Biochemist: The target is an HTH marR-type domain-containing protein from Roseibacillus, possibly just one domain of it: MKAKEPEALLTRNLIAETESLLAAQERALLADHQLCASDLAILNRLEKKGPRSVNQIAPKVGLTSGSMTTAVQRLKRRHLVTTGKDPKDARKVRVEITSEGQAALKALTAERAALFTPLMASLNPRESKVLVALLKKIRKASR

The starting binder is a 113-residue nanobody: QVQLVESGGGLVQPGRSLRLSCAASGYISRLRFMAWYRQAPGKQRELVASIYSNGDSDYADSVKGRFTISRDNGKNTVYLQMNSLKPEDTAVYYCNVILGDYWGQGTQVTVSS

This is the structural model for those sequences.
Amino acid sequence: MKAKEPEALLTRNLIAETESLLAAQERALLADHQLCASDLAILNRLEKKGPRSVNQIAPKVGLTSGSMTTAVQRLKRRHLVTTGKDPKDARKVRVEITSEGQAALKALTAERAALFTPLMASLNPRESKVLVALLKKIRKASR
Amino acid sequence: QVQLVESGGGLVQPGRSLRLSCAASGYISRLRFMAWYRQAPGKQRELVASIYSNGDSDYADSVKGRFTISRDNGKNTVYLQMNSLKPEDTAVYYCNVILGDYWGQGTQVTVSS
Repeated sequence: MKAKEPEALLTRNLIAETESLLAAQERALLADHQLCASDLAILNRLEKKGPRSVNQIAPKVGLTSGSMTTAVQRLKRRHLVTTGKDPKDARKVRVEITSEGQAALKALTAERAALFTPLMASLNPRESKVLVALLKKIRKASR
Repeated sequence: QVQLVESGGGLVQPGRSLRLSCAASGYISRLRFMAWYRQAPGKQRELVASIYSNGDSDYADSVKGRFTISRDNGKNTVYLQMNSLKPEDTAVYYCNVILGDYWGQGTQVTVSS
């Protein structure tokens, strides 16, 4: 047996391992639609916050400006977003989700829910509510 | 992989109704998320209506209250009921899975007096 880990470190490691396993399944789902995780993150950001410049989106979804430009072009080719010049700064690209992008996001949300619901089935409803509450507490403390 | 066949179009007078059908065959796990699109001459394709796995539906503002998307749960078929048709509804209508990149021939709807 290895030396006992502090509870906080064990918790941190289990969260990371669990996320890695769930993220792998989500990546496979997105790949079936020729999308990656950053595409989903961009669409979610735009739906939640409305039109945004590339420089407002990139840090929130963890992309460099070059990677962000590539992602926006990919989404634009699929009619999921439109682009234009930022009204405050014509050098900046403003991105907006389209009706097709909103429909895609809604469909992807439903597919992700169907993917993850059975994976959580080992938790009863009480355990599920407690887990959500505990994760929210950690997230708030980490902001 | 999924074959989609649109039908039910035609020439009708303004104010009349048509019912479009979209029959799907092949690998159909994605039929749970379907949409109708239309393309008028010289215009870009636009999303008209969408239907989701939970039964929710969404509509373009131009067709709200006049068009209804529906699905037969026992069949691989999606419908678009188009009431109170206007000349502006004239277009080729296509169905597709949401995020689908294969398009059929569509079905022509012409609304003219």

How does it sit?

Structural biologist: Every structure and outcome here comes from computation, not experiment. Numbering runs sequentially along each chain, with no antibody scheme. The nanobody lies mainly along the target helix spanning Ser99 to Glu111. Its framework residues Tyr37, Arg45 and Leu47 gather around target Glu100, CDR1 and CDR2 meet the helix further along, and CDR3 reaches toward target His33, Leu35 and Leu80.

Biochemist: Take D56G, in CDR2. What comes of removing the aspartate's salt bridge to target Lys106?

Structural biologist: The design scores far below the start, our baseline, and has no reliable pose. Glycine loses the charge and probably loosens the loop as well.

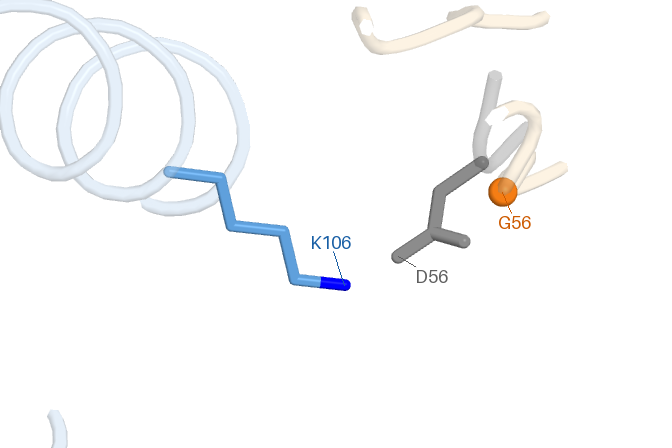
D56G beside target Lys106, with the old side chain gray, the new residue orange and the target blue. These views use one predicted model apiece and draw its polar contacts as dashes; the text counts only contacts that most of the models share.

Biochemist: Binder Tyr52, also in CDR2, rests on target Ala103, Lys106 and Ala107. What about Y52R?

Structural biologist: The modelled interface deteriorates sharply, leaving the placement uncertain. Arginine gives up the ring and brings a positive charge that Lys106 may repel.

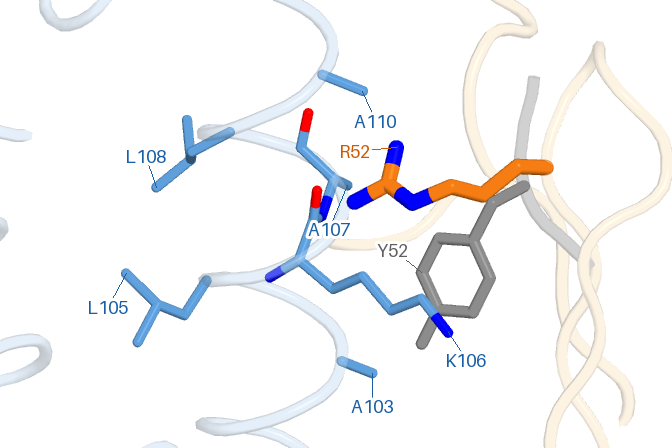
Y52R laid onto the earlier design's pose, near target Ala103, Lys106 and Ala107.

Biochemist: And Y52N, against those same three residues?

Structural biologist: It is far inferior by the score, with no dependable pose. Asparagine is probably too short and polar to cover the two alanines.

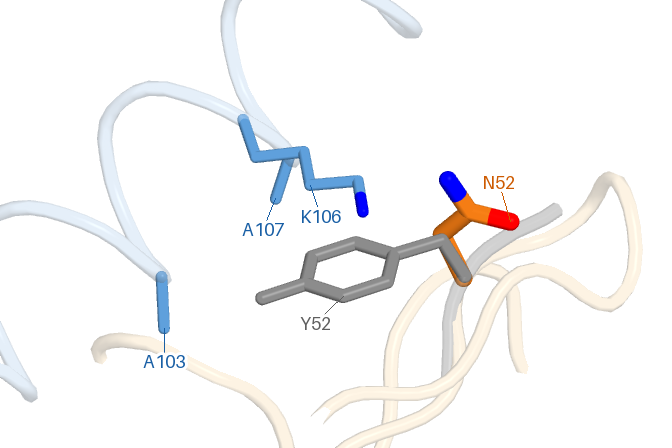
Y52N laid onto the earlier design's pose, with target Ala103, Lys106 and Ala107.

Biochemist: Asp58 in CDR2 also forms a salt bridge with target Lys106. How does D58E fare?

Structural biologist: It is predicted to be strongly deleterious, and the binder's position becomes unclear. The charge is unchanged, so the extra methylene may put the carboxylate in the wrong place.

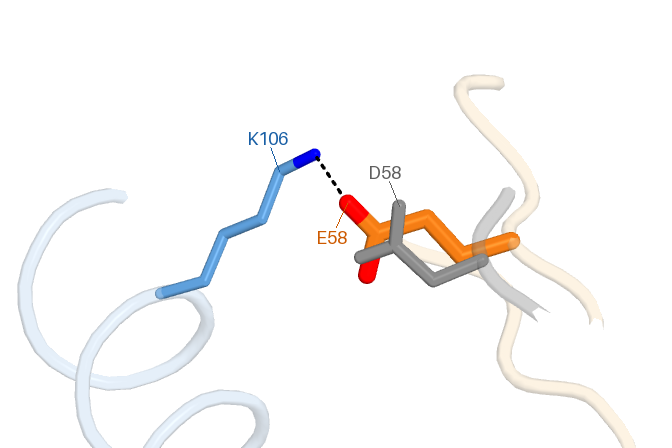
D58E next to target Lys106.

Biochemist: In CDR1, Phe33 lies against target Ala107, Ala110 and Glu111. What does F33I do?

Structural biologist: The modelled interaction gets much weaker, and no convincing pose emerges. A side chain branched at the beta carbon may fit poorly where a flat ring lay.

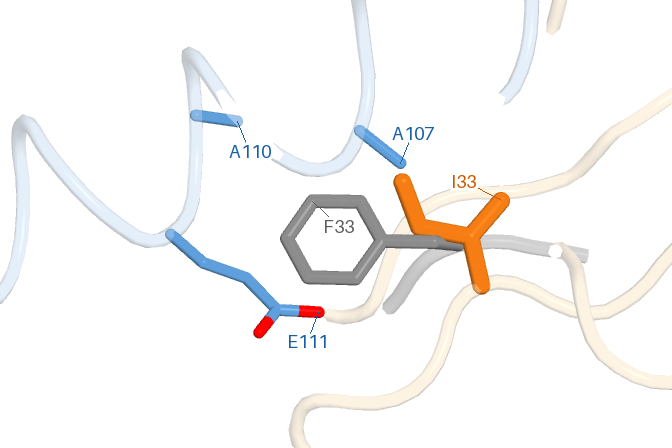
F33I with target Ala107, Ala110 and Glu111.

Biochemist: Ile98 in CDR3 covers target Ala103, Ala104 and Ala107. Suppose it changes by I98H?

Structural biologist: That scores far below the baseline, without a trustworthy placement. Those methyl groups offer a polar ring no hydrogen-bond partner, which may be the trouble.

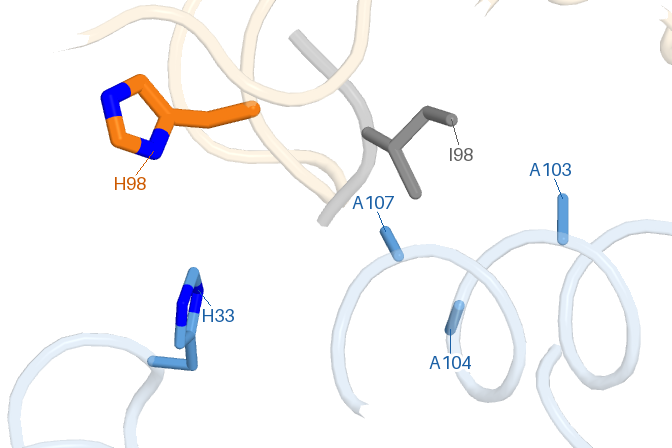
I98H laid onto the earlier design's pose, near target His33, Ala103, Ala104 and Ala107.

Biochemist: Back to binder Phe33, on target Ala107, Ala110 and Glu111. How about F33L?

Structural biologist: The modelled interface deteriorates badly and the pose is unresolved. Leucine has no beta branch, so the missing ring seems a better explanation for both aliphatic results.

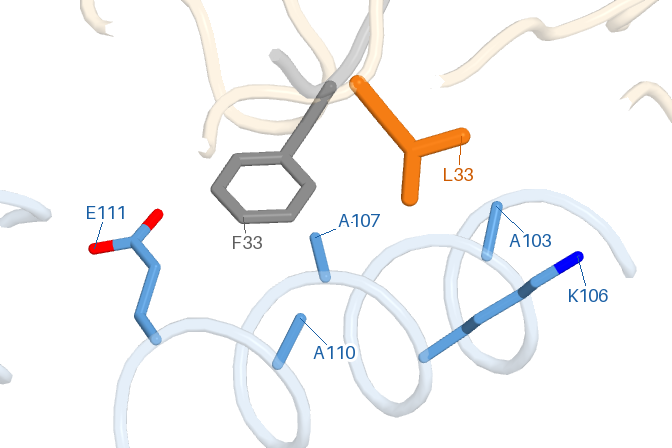
F33L with target residues including Ala107, Ala110 and Glu111.

Biochemist: Then F33W, which puts a larger ring at that spot?

Structural biologist: It too is far inferior by the score, with no settled pose. The indole may simply be too bulky to lie against the helix here.

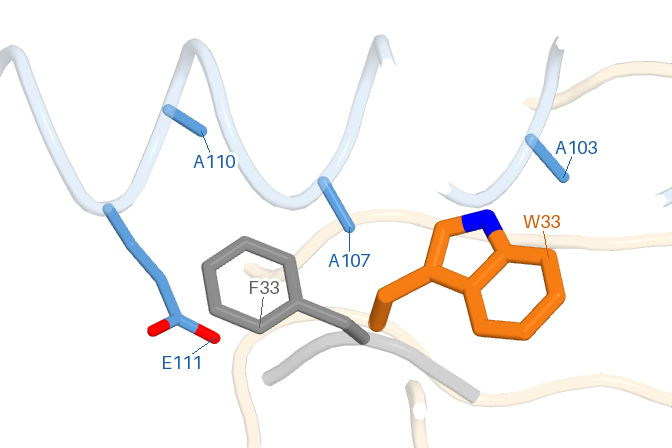
F33W laid onto the earlier design's pose, near target Ala107, Ala110 and Glu111.

Biochemist: Y52M replaces the tyrosine on target Ala103, Lys106 and Ala107 with a flexible nonpolar chain. The result?

Structural biologist: The modelled interaction gets weaker. Met52 keeps no consistent hold on the target, and binder Asp56 loses its salt bridge to Lys106. Binder Phe33 trades target Glu111 for Lys106, while binder Arg32 pairs with Glu111. I infer that the tyrosine both covers the helix and steadies its neighbours.

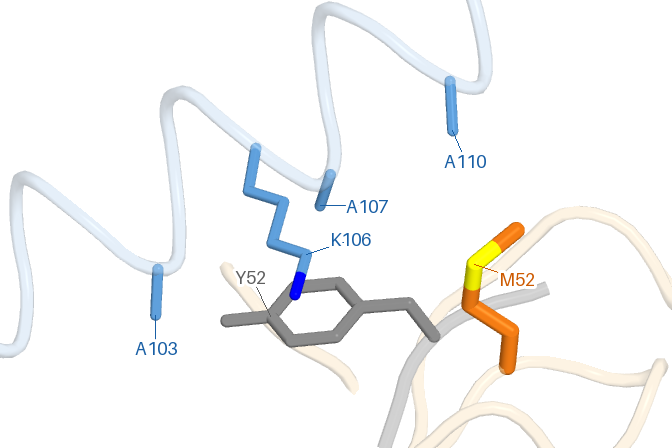
Y52M with target Ala103, Lys106, Ala107 and Ala110.

Biochemist: What about I98L, swapping the isoleucine on target Ala103, Ala104 and Ala107 for its isomer?

Structural biologist: It scores below the baseline. Leu98 leaves Ala103, adds target His33 and Leu108, and the pose shifts. Binder Phe33 slips off Ala110 and Glu111 toward Ala103, binder Leu47 loses Ser99, and binder Leu99 now leans on Arg78. The altered branching seems to move the whole nanobody out of register.

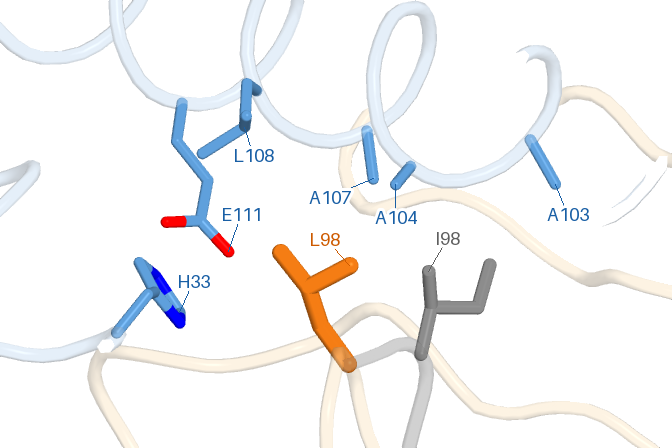
I98L among target His33, Ala103, Ala104, Ala107 and Leu108.

Biochemist: Arg32 in CDR1 has no lasting contact with the target in the baseline. What happens with R32K?

Structural biologist: The mutation is predicted to be beneficial, and this design becomes the baseline. Lys32 makes no lasting contact either, so the contacts don't explain the gain.

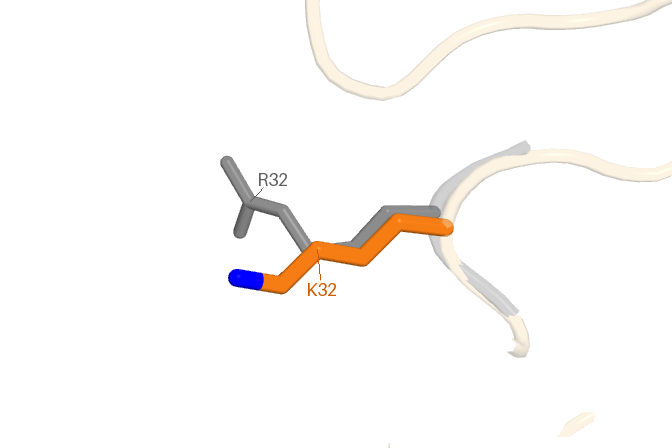
R32K, with no target residue close enough to be drawn.

Biochemist: With Lys32 in place, binder Ile98 touches target Ala103 and Ala107. How does I98F do?

Structural biologist: It falls far below the new baseline, and no pose is credible. The phenyl ring probably needs more room than the helix leaves.

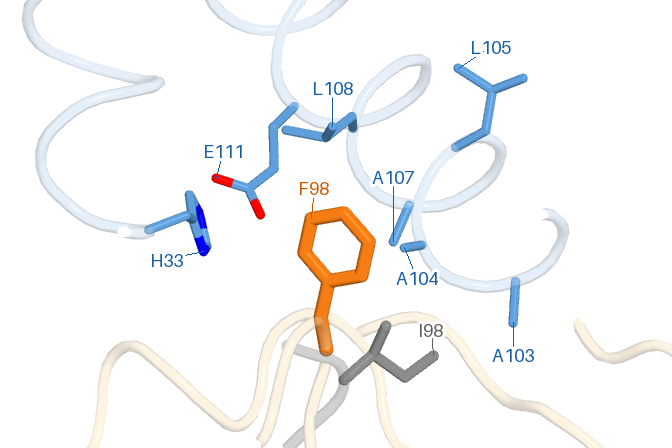
I98F with target residues including Ala103, Ala104 and Ala107.

Biochemist: Binder Tyr52 now rests on target Lys106 and Ala107. And Y52W?

Structural biologist: The modelled interaction gets far weaker, with the placement in doubt. Tryptophan is aromatic, but wider and without the hydroxyl, so the fit appears specific to tyrosine.

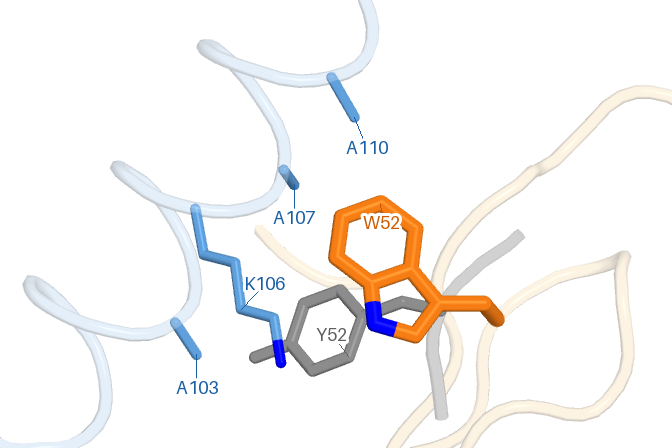
Y52W near target Ala103, Lys106, Ala107 and Ala110.

Biochemist: Leu99 in CDR3 nestles among target His33, Leu35, Leu80, Ala104 and Leu108, with a backbone hydrogen bond to Arg78. What of L99T?

Structural biologist: It is predicted to be severely deleterious and yields no reliable pose. Threonine likely underfills this largely hydrophobic pocket and puts a hydroxyl into it.

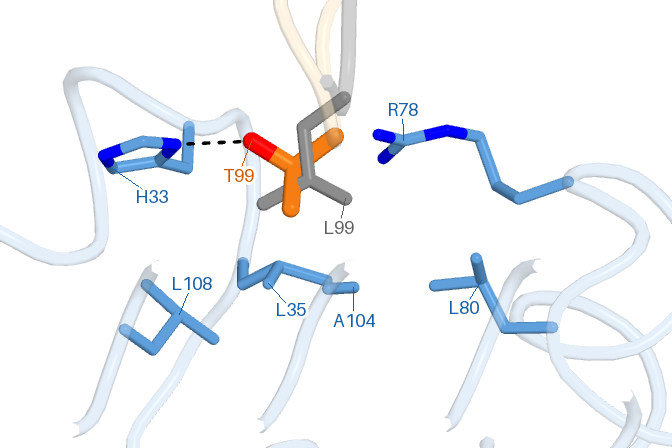
L99T with target His33, Leu35, Arg78, Leu80, Ala104 and Leu108.

Biochemist: Consider F33H, where the binder's phenylalanine meets target Ala107, Ala110 and Glu111.

Structural biologist: The modelled interface improves, so the baseline now carries F33H along with R32K. Binder His33 lets go of Ala110 but stays against Ala107 and Glu111, and hydrogen-bonds to the glutamate. Binder Asp56 also gains packing against target Lys106. Histidine plausibly keeps a flat, compact ring while giving Glu111 a polar partner.

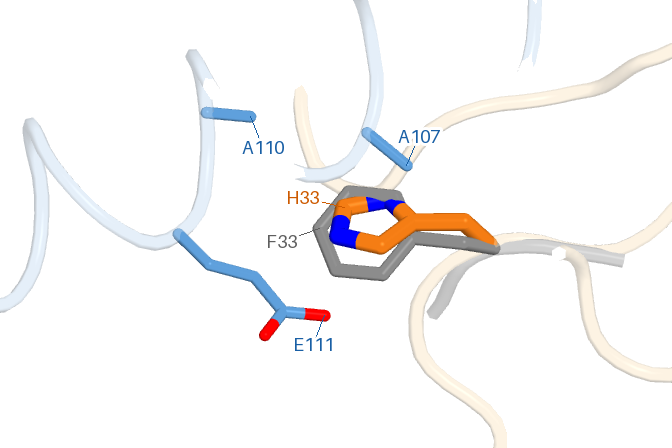
F33H with target Ala107, Ala110 and Glu111.

Biochemist: In this baseline, binder Ile98 covers target Ala103, Ala104 and Ala107. What does trimming it with I98V do?

Structural biologist: The design is inferior by the score. Val98 keeps Ala103 and Ala107 but misses Ala104, suggesting that isoleucine's extra carbon completes the fit.

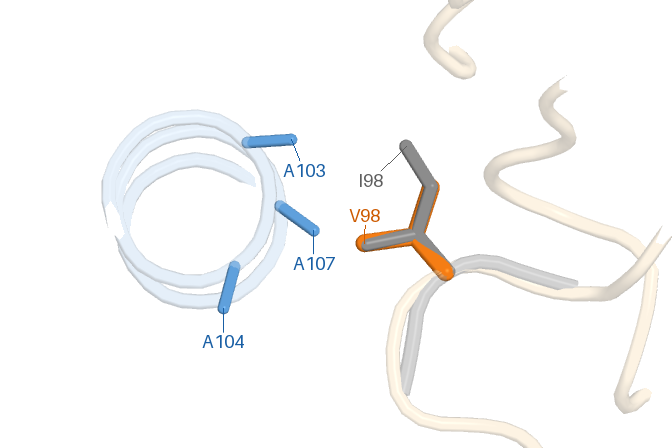
I98V with target Ala103, Ala104 and Ala107.

Biochemist: And L99I, where the leucine fills the pocket of target His33, Leu35, Leu80, Ala104 and Leu108 and its backbone bonds to Arg78?

Structural biologist: It scores below the baseline. Ile99 retains His33, Ala104 and Leu108, but loses Leu35, Leu80 and the hydrogen bond. Like threonine, it branches near the backbone, which probably limits its reach into the pocket.

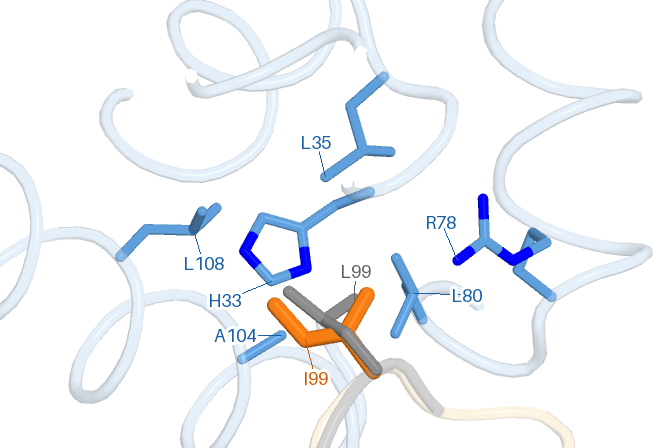
L99I with target His33, Leu35, Arg78, Leu80, Ala104 and Leu108.

Biochemist: Which design comes out best overall?

Structural biologist: The one with R32K and F33H: QVQLVESGGGLVQPGRSLRLSCAASGYISRLKHMAWYRQAPGKQRELVASIYSNGDSDYADSVKGRFTISRDNGKNTVYLQMNSLKPEDTAVYYCNVILGDYWGQGTQVTVSS

It scores far above the start, and its interface is predicted with confidence. That model also shows binder Arg30 in a salt bridge with target Asp32, and binder Arg45 against target His79.

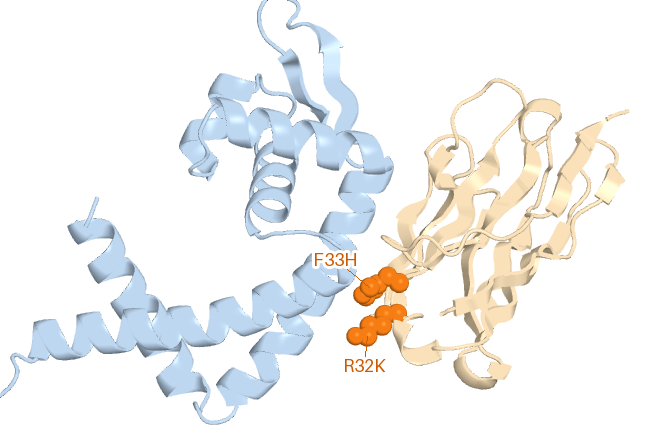
The whole final complex, with the target pale blue, the binder pale orange and the side chains that differ from the start as orange spheres.

Biochemist: So what does this target want from a binder?

Structural biologist: The predictions favor closely fitted side chains on its alanine-rich helix: isoleucine at binder position 98 and tyrosine at 52. Leucine at 99 suits the neighbouring hydrophobic pocket. They favor aspartates at 56 and 58 for target Lys106, and at 33 a compact ring, preferably histidine, facing target Glu111. Lysine is preferred to arginine at 32, for unclear reasons. The framework contacts around target Glu100 persist, though no mutation tests them.

The predictions disfavor larger rings at 33, 52 and 98, aliphatic replacements at 33 and 52, polar substitutes at 52, 98 and 99, and removing the acid at 56. Even conservative changes of length or branching at 58, 98 and 99 weaken the modelled interaction.